# A nanobody against a helical face of a HEPN domain

The target, a HEPN domain-containing protein from Methanobacteriaceae, presents a helical surface where tyrosines and aliphatic side chains lie among charged groups, most of them acidic. A binder has to cover the nonpolar parts while compensating any carboxylate that it strips of water.

Target sequence: MSEIDEYMDKANDKLISAKALYDIGQFATSVSACYYCMFNTAKALLIIKGFKPKTHKGVISLFGQEYVLNDSFDRRISKYLSSTQSLRESADYEAVDNINENIAYDSIVNAELFMKEAKKFL

Starting nanobody (VHH): QVQLQESGGGLVQAGGSLRLSCAASGSSLSLYSVGWYRQAPGKEREFVAAINFLDKTNYADSVKGRFTISRDNAKNTVYLQMNSLKPEDTAVYYCAVRRGSNSSNYYWGQGTQVTVSS

The predicted pose of the binder on its target:
Amino acid sequence: MSEIDEYMDKANDKLISAKALYDIGQFATSVSACYYCMFNTAKALLIIKGFKPKTHKGVISLFGQEYVLNDSFDRRISKYLSSTQSLRESADYEAVDNINENIAYDSIVNAELFMKEAKKFL
Amino acid sequence: QVQLQESGGGLVQAGGSLRLSCAASGSSLSLYSVGWYRQAPGKEREFVAAINFLDKTNYADSVKGRFTISRDNAKNTVYLQMNSLKPEDTAVYYCAVRRGSNSSNYYWGQGTQVTVSS
């Protein structure tokens, strides 16, 4: 099993987890899992081009550079990775979790669309 | 984008049964929550049943025990089995895909008429 396949397996595992967490009402944790689904997907795509960044910001920056600026990966879908990271970080800084069912639902749909778009490159 | 086509409506006697189908093209229904809604003349559209991406189902109280929503992913189709039909069930039935949480992100079919005679 290639390293690319391993990251895609991790991404799929995170998507499964996000859906399960959503089902039991753990919406903030569901959104975090959606982020890691897209993060591992982006890492798989970067490995195709020979990059192995070690930080969240490195992954997002290189993904933008290698897949988005050249119009390969859909620009609207590409923003789901960064917006979900921002949403996860914002929830971590607040005393009251403002992640609700609607936000978690949208995050799951976005993660699925991100994976679907990524598969065009695999 | 997802395009939806309902079928299976018609005229039925009270106590009878109908099965509605919602066939989709363009995208997989398994990605989304899919629901059935209905609208009787002069009334607001109301929720009937939904099935989510985990196959978890939810029903309006007025139809629980009588209606069953299901999904066939191979046919990209959602069904509504309606049993023990009542005149109050008379409405246009719409299939809808919740593409996002905002109401503007719902995709609707054209609707199918269900008429239940007493």
């Amino acid at each position: 099993m290639s390293e690319i396949d391993e990251y895609m397996d991790k991404a799929n595992d995170k998507l499964i987890s996000a859906k399960a967490l959503y089902d039991i009402g753990q919406f903030a944790t569901s959104v975090s899992a959606c982020y890691y689904c897209m993060f591992n997907t982006a890492k798989a795509l970067l490995i195709i081009k020979g990059f192995k960044p070690k930080t969240h910001k490195g992954v997002i920056s290189l993904f933008g550079q290698e897949y988005v600026l050249n119009d390969s990966f859909d620009r609207r879908i590409s923003k789901y990775l960064s917006s979900t990271q921002s949403l996860r970080e914002s929830a971590d800084y607040e005393a009251v979790d403002n992640i609700n069912e609607n936000i978690a639902y949208d995050s799951i749909v976005n993660a699925e669309l991100f994976m679907k778009e990524a598969k065009k490159f695999l | 984008q997802v395009q939806l086509q309902e079928s299976g409506g018609g005229l039925v006697q009270a106590g009878g049964s109908l099965r509605l189908s919602c066939a989709a093209s363009g995208s997989s229904l398994s990605l989304y929550s899919v629901g059935w809604y209905r609208q009787a003349p002069g009334k607001e559209r109301e929720f009937v049943a939904a099935i989510n991406f985990l196959d978890k189902t939810n029903y309006a109280d007025s139809v629980k025990g009588r209606f069953t929503i299901s999904r066939d992913n191979a046919k990209n189709t959602v069904y509504l089995q309606m049993n023990s039909l009542k005149p109050e069930d008379t409405a246009v039935y719409y299939c809808a895909v919740r593409r996002g949480s905002n109401s503007s992100n719902y995709y609707w079919g054209q609707g199918t008429q269900v008429t239940v005679s007493s």

All structures and binding effects here are computed, and none is measured. Numbering is sequential along each chain and follows no antibody scheme. Each mutant is made from the best design so far, the incumbent, and compared with it.

In the starting model, the binder's CDR1 lies against target Tyr105, Val109 and Glu112. CDR2 covers target Lys19, Tyr22, Asp23, Tyr105 and Ile108, while CDR3 reaches target Glu101, Asn102, Tyr105 and Asp106.

## CDR3 at Asp106, CDR2 at the tyrosines

Grafting Ser101→Asn onto the starting design loosens its predicted grip. In CDR3, Ser101 rests on target Asn102 and hydrogen-bonds to Asp106. The mutant has no reliable pose, so I can only infer that the longer amide fits this spot less well.

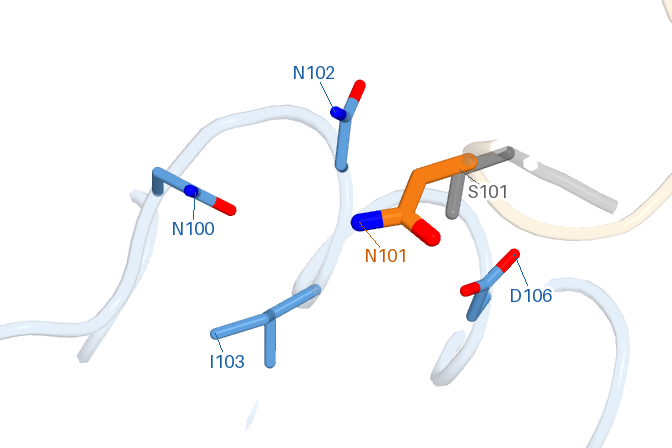
Ser101→Asn on the earlier pose, with the old side chain gray, the new one orange and target residues, including Asn102 and Asp106, blue. These views use one predicted model apiece and draw its polar contacts as dashes; some don't hold up in repeat predictions, and the text doesn't count them.

Phe53→Tyr + Leu54→Pro seems to diminish computed affinity. In CDR2, Phe53 nestles among target Lys19, Tyr22, Tyr105 and Ile108, while Leu54 leans on Lys19 and Asp23. No dependable pose emerges. Burying a hydroxyl or constraining the loop with proline could each be costly.

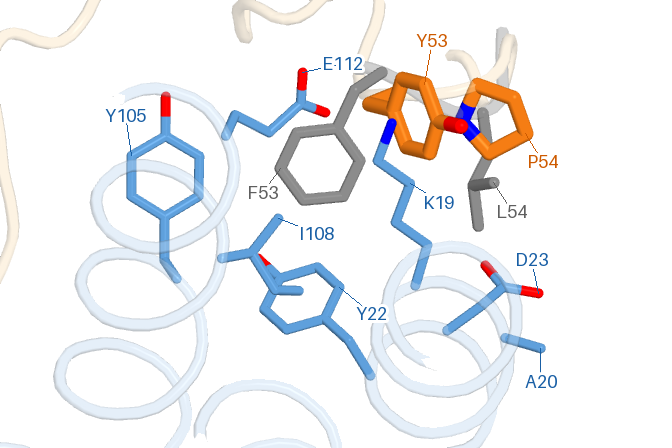
Phe53→Tyr + Leu54→Pro on the earlier pose, with target Lys19, Tyr22, Asp23 and Tyr105.

When introduced into CDR3, Gly100→Ser + Ser101→Pro impairs predicted binding. Gly100 only grazes target Tyr105 and Asp106. The new contacts are uncertain, but proline has neither a hydroxyl nor a backbone NH, so it probably cannot reproduce serine's bonding to Asp106.

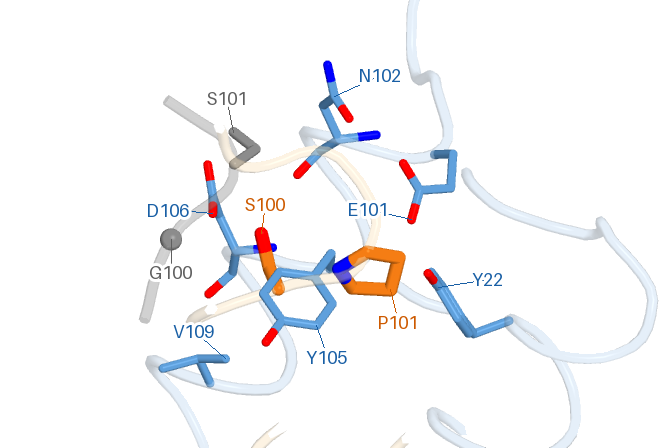
Gly100→Ser + Ser101→Pro on the earlier pose, with target Asn102, Tyr105 and Asp106.

My read on Ser33→Asp + Ser101→Lys is a loss in predicted affinity. Ser33 of CDR1 sits against target Tyr105 and makes a backbone hydrogen bond to it. Lysine might seem suited to the acidic surface near CDR3, but the pair cannot be placed reliably, and neither charge can be blamed alone. The starting design remains the incumbent.

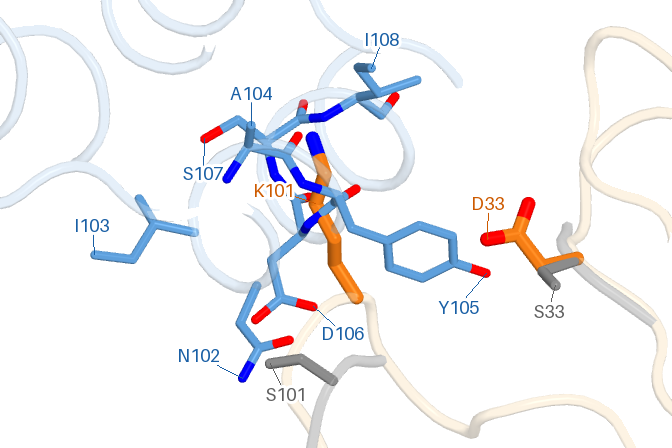
Ser33→Asp + Ser101→Lys on the earlier pose, with target Asn102, Tyr105 and Asp106.

## The helix from Tyr105 to Leu113

The Leu31→Ile mutant is predicted to associate far more readily than the incumbent, and replaces it. Leu31 of CDR1 contacts target Glu112, and isoleucine reaches Leu113 as well. Branching nearer the backbone may fit this helical surface better. Elsewhere, binder Lys56 settles against target Asp23, and the gain comes despite Ser101 losing its hydrogen bonds to target Asp106.

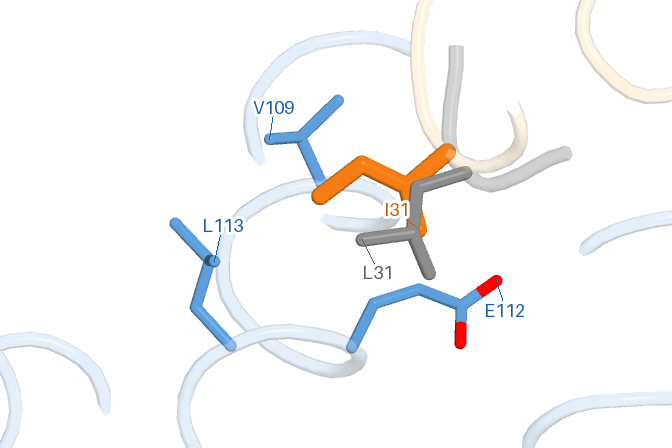
Leu31→Ile with target Val109, Glu112 and Leu113.

Modelling Ser33→Phe + Arg98→Leu suggests far poorer binding. Arg98 of CDR3 forms a salt bridge with target Glu101 and a hydrogen bond with Asn102. Like Ser33, it also holds target Tyr105 through packing and a backbone hydrogen bond. The mutant's placement is unresolved, but leucine cannot supply arginine's polar side-chain contacts, and phenylalanine may crowd Tyr105.

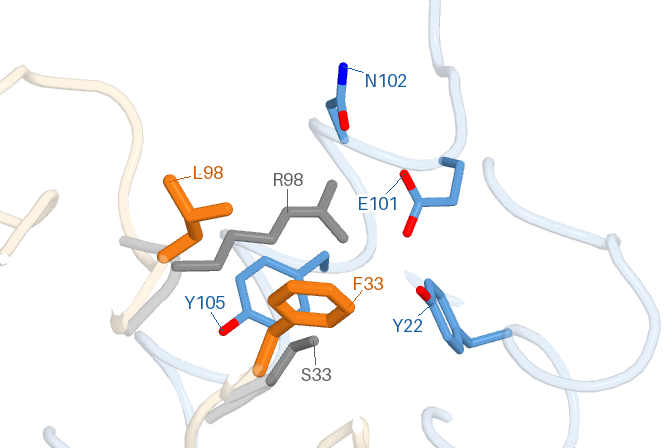
Ser33→Phe + Arg98→Leu on the earlier pose, with target Glu101, Asn102 and Tyr105.

Grafting Ser33→Ala + Leu54→Phe onto the incumbent greatly loosens its modelled grip. The pair removes a hydroxyl beside target Tyr105 and puts a ring where leucine meets Lys19 and Asp23. Nonpolar bulk may suit those charges poorly, though without a trustworthy pose the cause stays open.

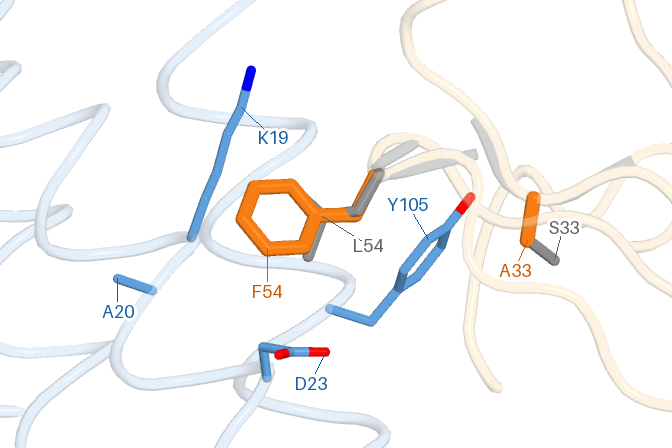
Ser33→Ala + Leu54→Phe with target Lys19, Asp23 and Tyr105.

## Around Asp23 and along CDR3

Leu54→Ser + Ser101→Gly seems to enhance predicted affinity, and both substitutions are carried forward. Ser54 trades leucine's packing for a hydrogen bond to target Asp23, which binder Asn52 now also engages. Binder Lys56 exchanges its salt bridge with Asp23 for a hydrogen bond to that residue's backbone.

In CDR3, Gly101 leaves target Asn102 and makes a backbone hydrogen bond to Asn110. Binder Arg98 now rests on target Asn102 but loses its polar links to it and to Glu101. Better hydrogen bonding around Asp23 may outweigh these losses, although neither substitution is tested alone.

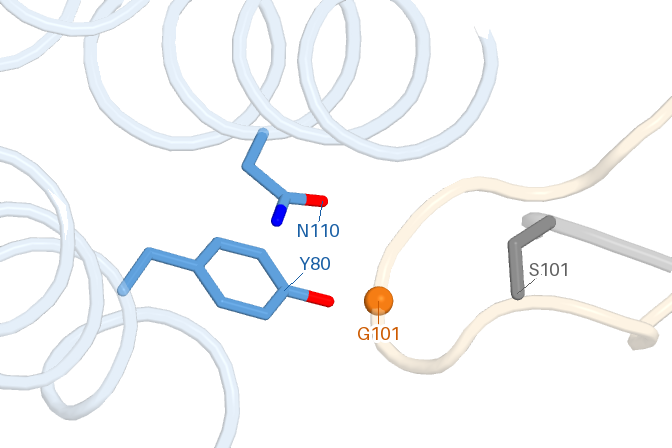
Ser101→Gly, with the old binder laid onto the new pose and target Tyr80 and Asn110 drawn.

When introduced into this binder, Lys56→Asn + Arg99→Leu improves computed binding, giving a new incumbent. Asn56 of CDR2 hydrogen-bonds to target Asp23, in place of lysine's packing and backbone contact. Position 99 in CDR3 stays peripheral: arginine brushes target Val109, and leucine brushes Tyr105 too.

Binder Arg98 regains its bonds to target Glu101 and Asn102, giving up its packing on Asn102 and a salt bridge with Asp106. The backbone of binder Gly101 switches from target Asn110 to Asp106. The benefit could arise in either loop.

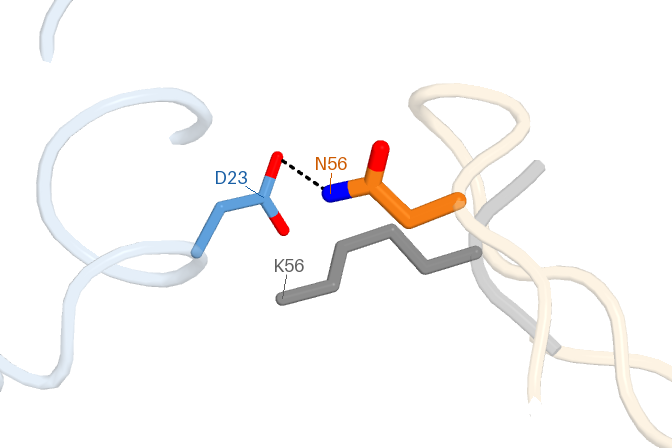
Lys56→Asn with target Asp23.

## The nonpolar contacts and their CDR3 neighbours

My read on Ile31→Tyr + Gly100→Leu is a large loss in predicted affinity. Ile31 fits against target Glu112 and Leu113, while Gly100 skims Tyr105 and Asp106. Both replacements add bulk, so crowding is plausible, but there is no credible pose to confirm it.

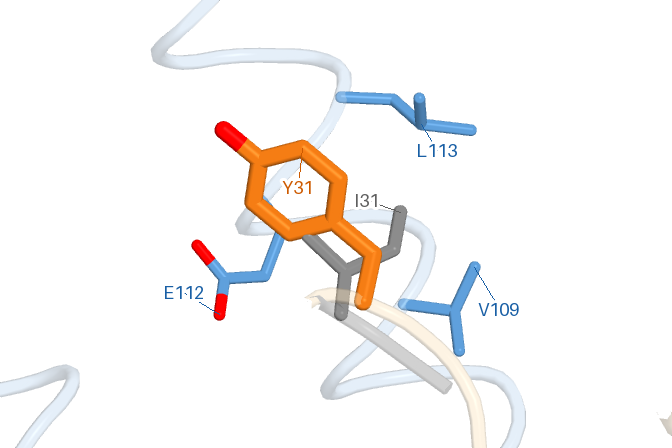
Ile31→Tyr on the earlier pose, with target Val109, Glu112 and Leu113.

The Phe53→His + Gly100→Asp mutant is expected to associate far less readily than the incumbent. His53 keeps target Tyr22, Tyr105 and Ile108 but loses Lys19. Asp100 brings a negative charge close to target Asp106, and the pose shifts. Reduced packing and charge repulsion may both contribute.

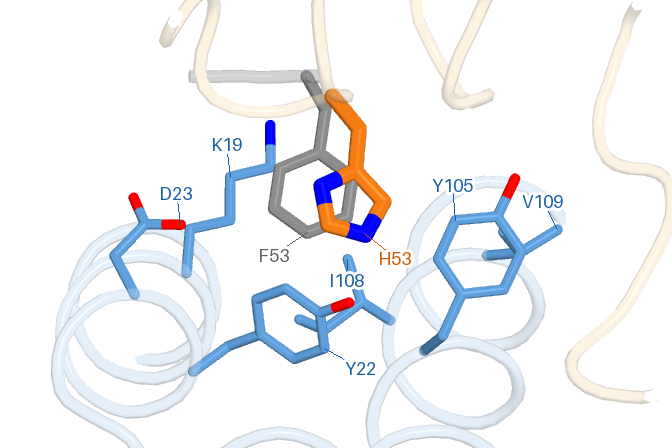
Phe53→His with target Lys19, Tyr22, Tyr105 and Ile108.

Modelling Phe53→Trp + Gly100→Leu suggests much poorer binding. Trp53 retains phenylalanine's partners, Leu100 presses on target Asp106, and binder Gly101 gains a backbone hydrogen bond to target Asn102. These contacts alone do not explain the loss. Leucine may shield the carboxylate from water or restrict a loop that needs glycine.

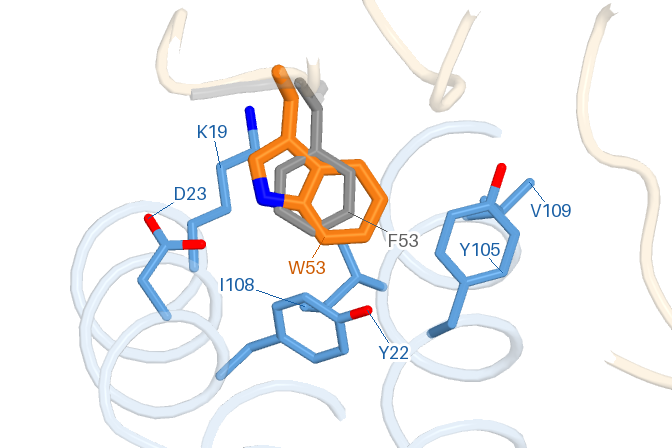
Phe53→Trp in the paired mutant, with target Lys19, Tyr22, Tyr105 and Ile108.

Grafting Arg98→His onto the incumbent sharply loosens its predicted grip. Here arginine hydrogen-bonds to target Tyr22 and Asn102, pairs with Glu101 and holds Tyr105. Histidine is shorter and mostly neutral, and yields no convincing pose. This lone substitution points to a need for arginine's reach and charge.

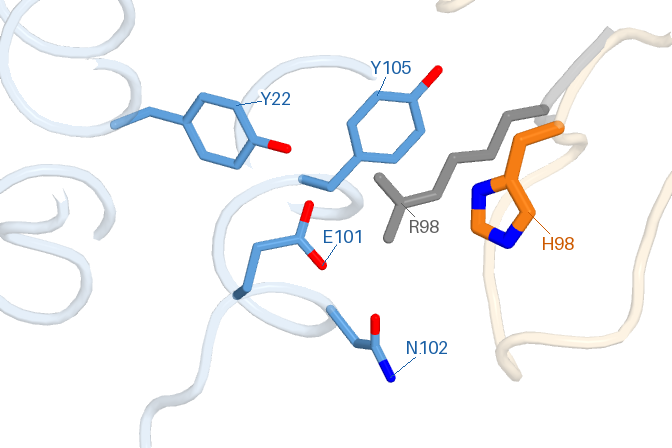
Arg98→His on the earlier pose, with target Tyr22, Glu101, Asn102 and Tyr105.

Gly101→Leu seems to diminish modelled affinity. Glycine's backbone hydrogen bond to target Asp106 gives way to a glancing contact. A bulky side chain probably keeps the loop from approaching as closely.

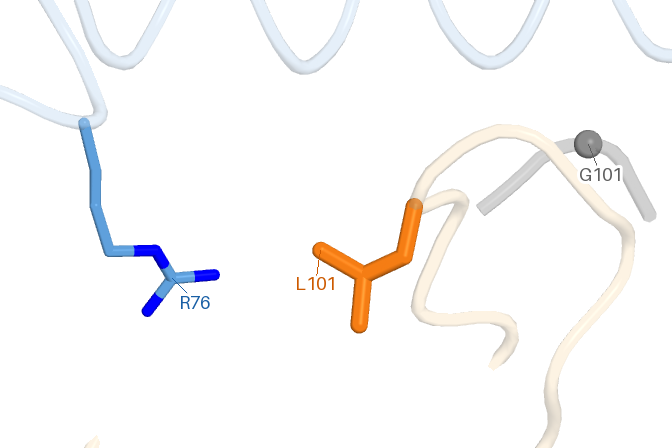
Gly101→Leu, with the old binder laid onto the new pose and target Arg76 drawn.

When introduced alone, Phe53→Trp impairs predicted binding. Either ring contacts target Lys19, Tyr22, Tyr105 and Ile108, so the partners offer no explanation, though the larger ring may fit less snugly. The loss is smaller than with Gly100→Leu included, implying that Leu100 carries its own cost in that pair.

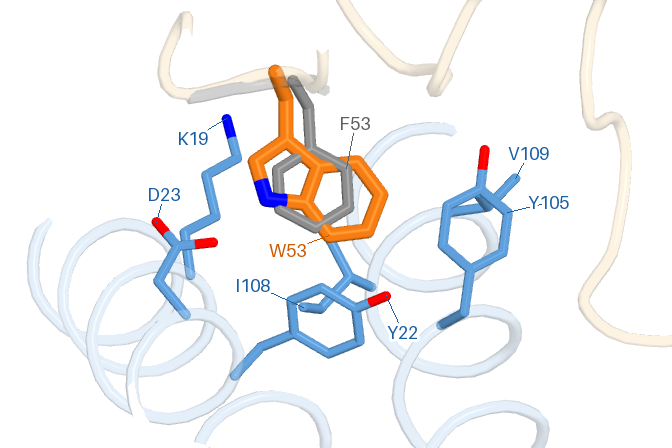
Phe53→Trp alone, with target Lys19, Tyr22, Tyr105 and Ile108.

## The aspartates flanking the site

My read on Leu99→Met + Gly101→Arg is a steep drop in computed affinity. Met99 loses leucine's faint contact with target Tyr105 and Val109. Arg101 only brushes target Asp106, forming no salt bridge to replace glycine's backbone bond. As with leucine at 101, size may be the obstacle, though methionine could contribute.

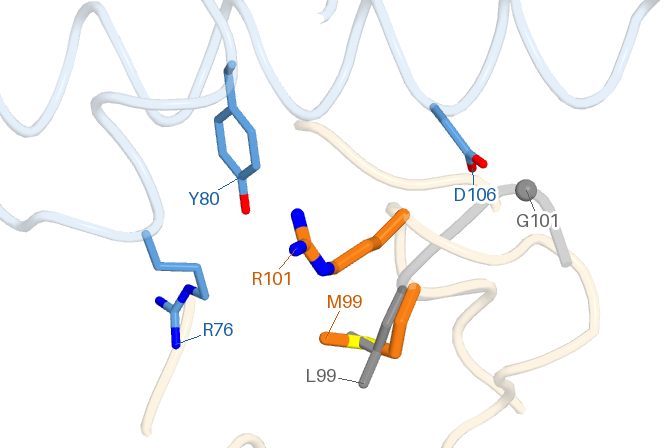
Leu99→Met + Gly101→Arg, with the old binder laid onto the new pose and target Arg76, Tyr80 and Asp106 drawn.

The Asn52→Gln + Ser54→Val mutant is predicted to associate far less readily than the incumbent. Both CDR2 positions lose their hydrogen bonds to target Asp23: Gln52 merely grazes target Tyr22, and Val54 lies against Lys19. Glutamine may be too long to align its amide, and valine has no side-chain donor.

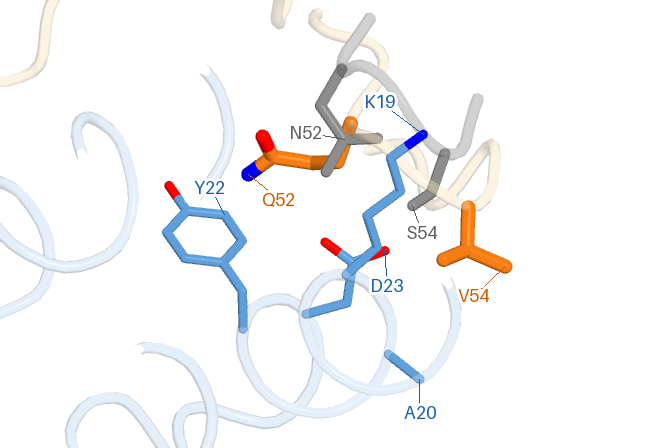
Asn52→Gln + Ser54→Val with target Lys19, Tyr22 and Asp23.

## The whole interface

The best design carries Leu31→Ile + Leu54→Ser + Lys56→Asn + Arg99→Leu + Ser101→Gly. It is predicted to bind far better than the start, and its interface is modelled with confidence.

Final sequence: QVQLQESGGGLVQAGGSLRLSCAASGSSLSIYSVGWYRQAPGKEREFVAAINFSDNTNYADSVKGRFTISRDNAKNTVYLQMNSLKPEDTAVYYCAVRLGGNSSNYYWGQGTQVTVSS

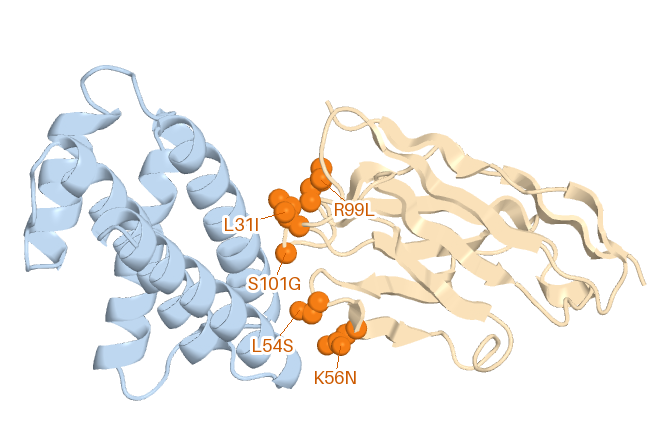
The final complex, with the target pale blue, the binder pale orange and side chains that differ from the start as orange spheres.

The predictions favor a binder that surrounds target Tyr105 with Ser33, Phe53 and Arg98. Position 53 prefers phenylalanine to the larger tryptophan, and position 98 appears to need a long cation that reaches target Glu101. In CDR1, the branched Ile31 against target Glu112 and Leu113 gives the clearest individual gain, while binder Tyr32, never varied, covers target Val109.

At the flanking carboxylates, the models favor compact, neutral hydrogen-bond donors: binder Asn52, Ser54 and Asn56 around target Asp23, and the Gly101 backbone at target Asp106. Much of that evidence comes from paired substitutions, and Leu99 may simply be a passenger.

The predictions argue against replacing Arg98, enlarging Phe53 or putting bulk at binder position 101. Paired mutants also caution against bulk or negative charge at binder positions 33 and 100, and against removing the donors that face target Asp23.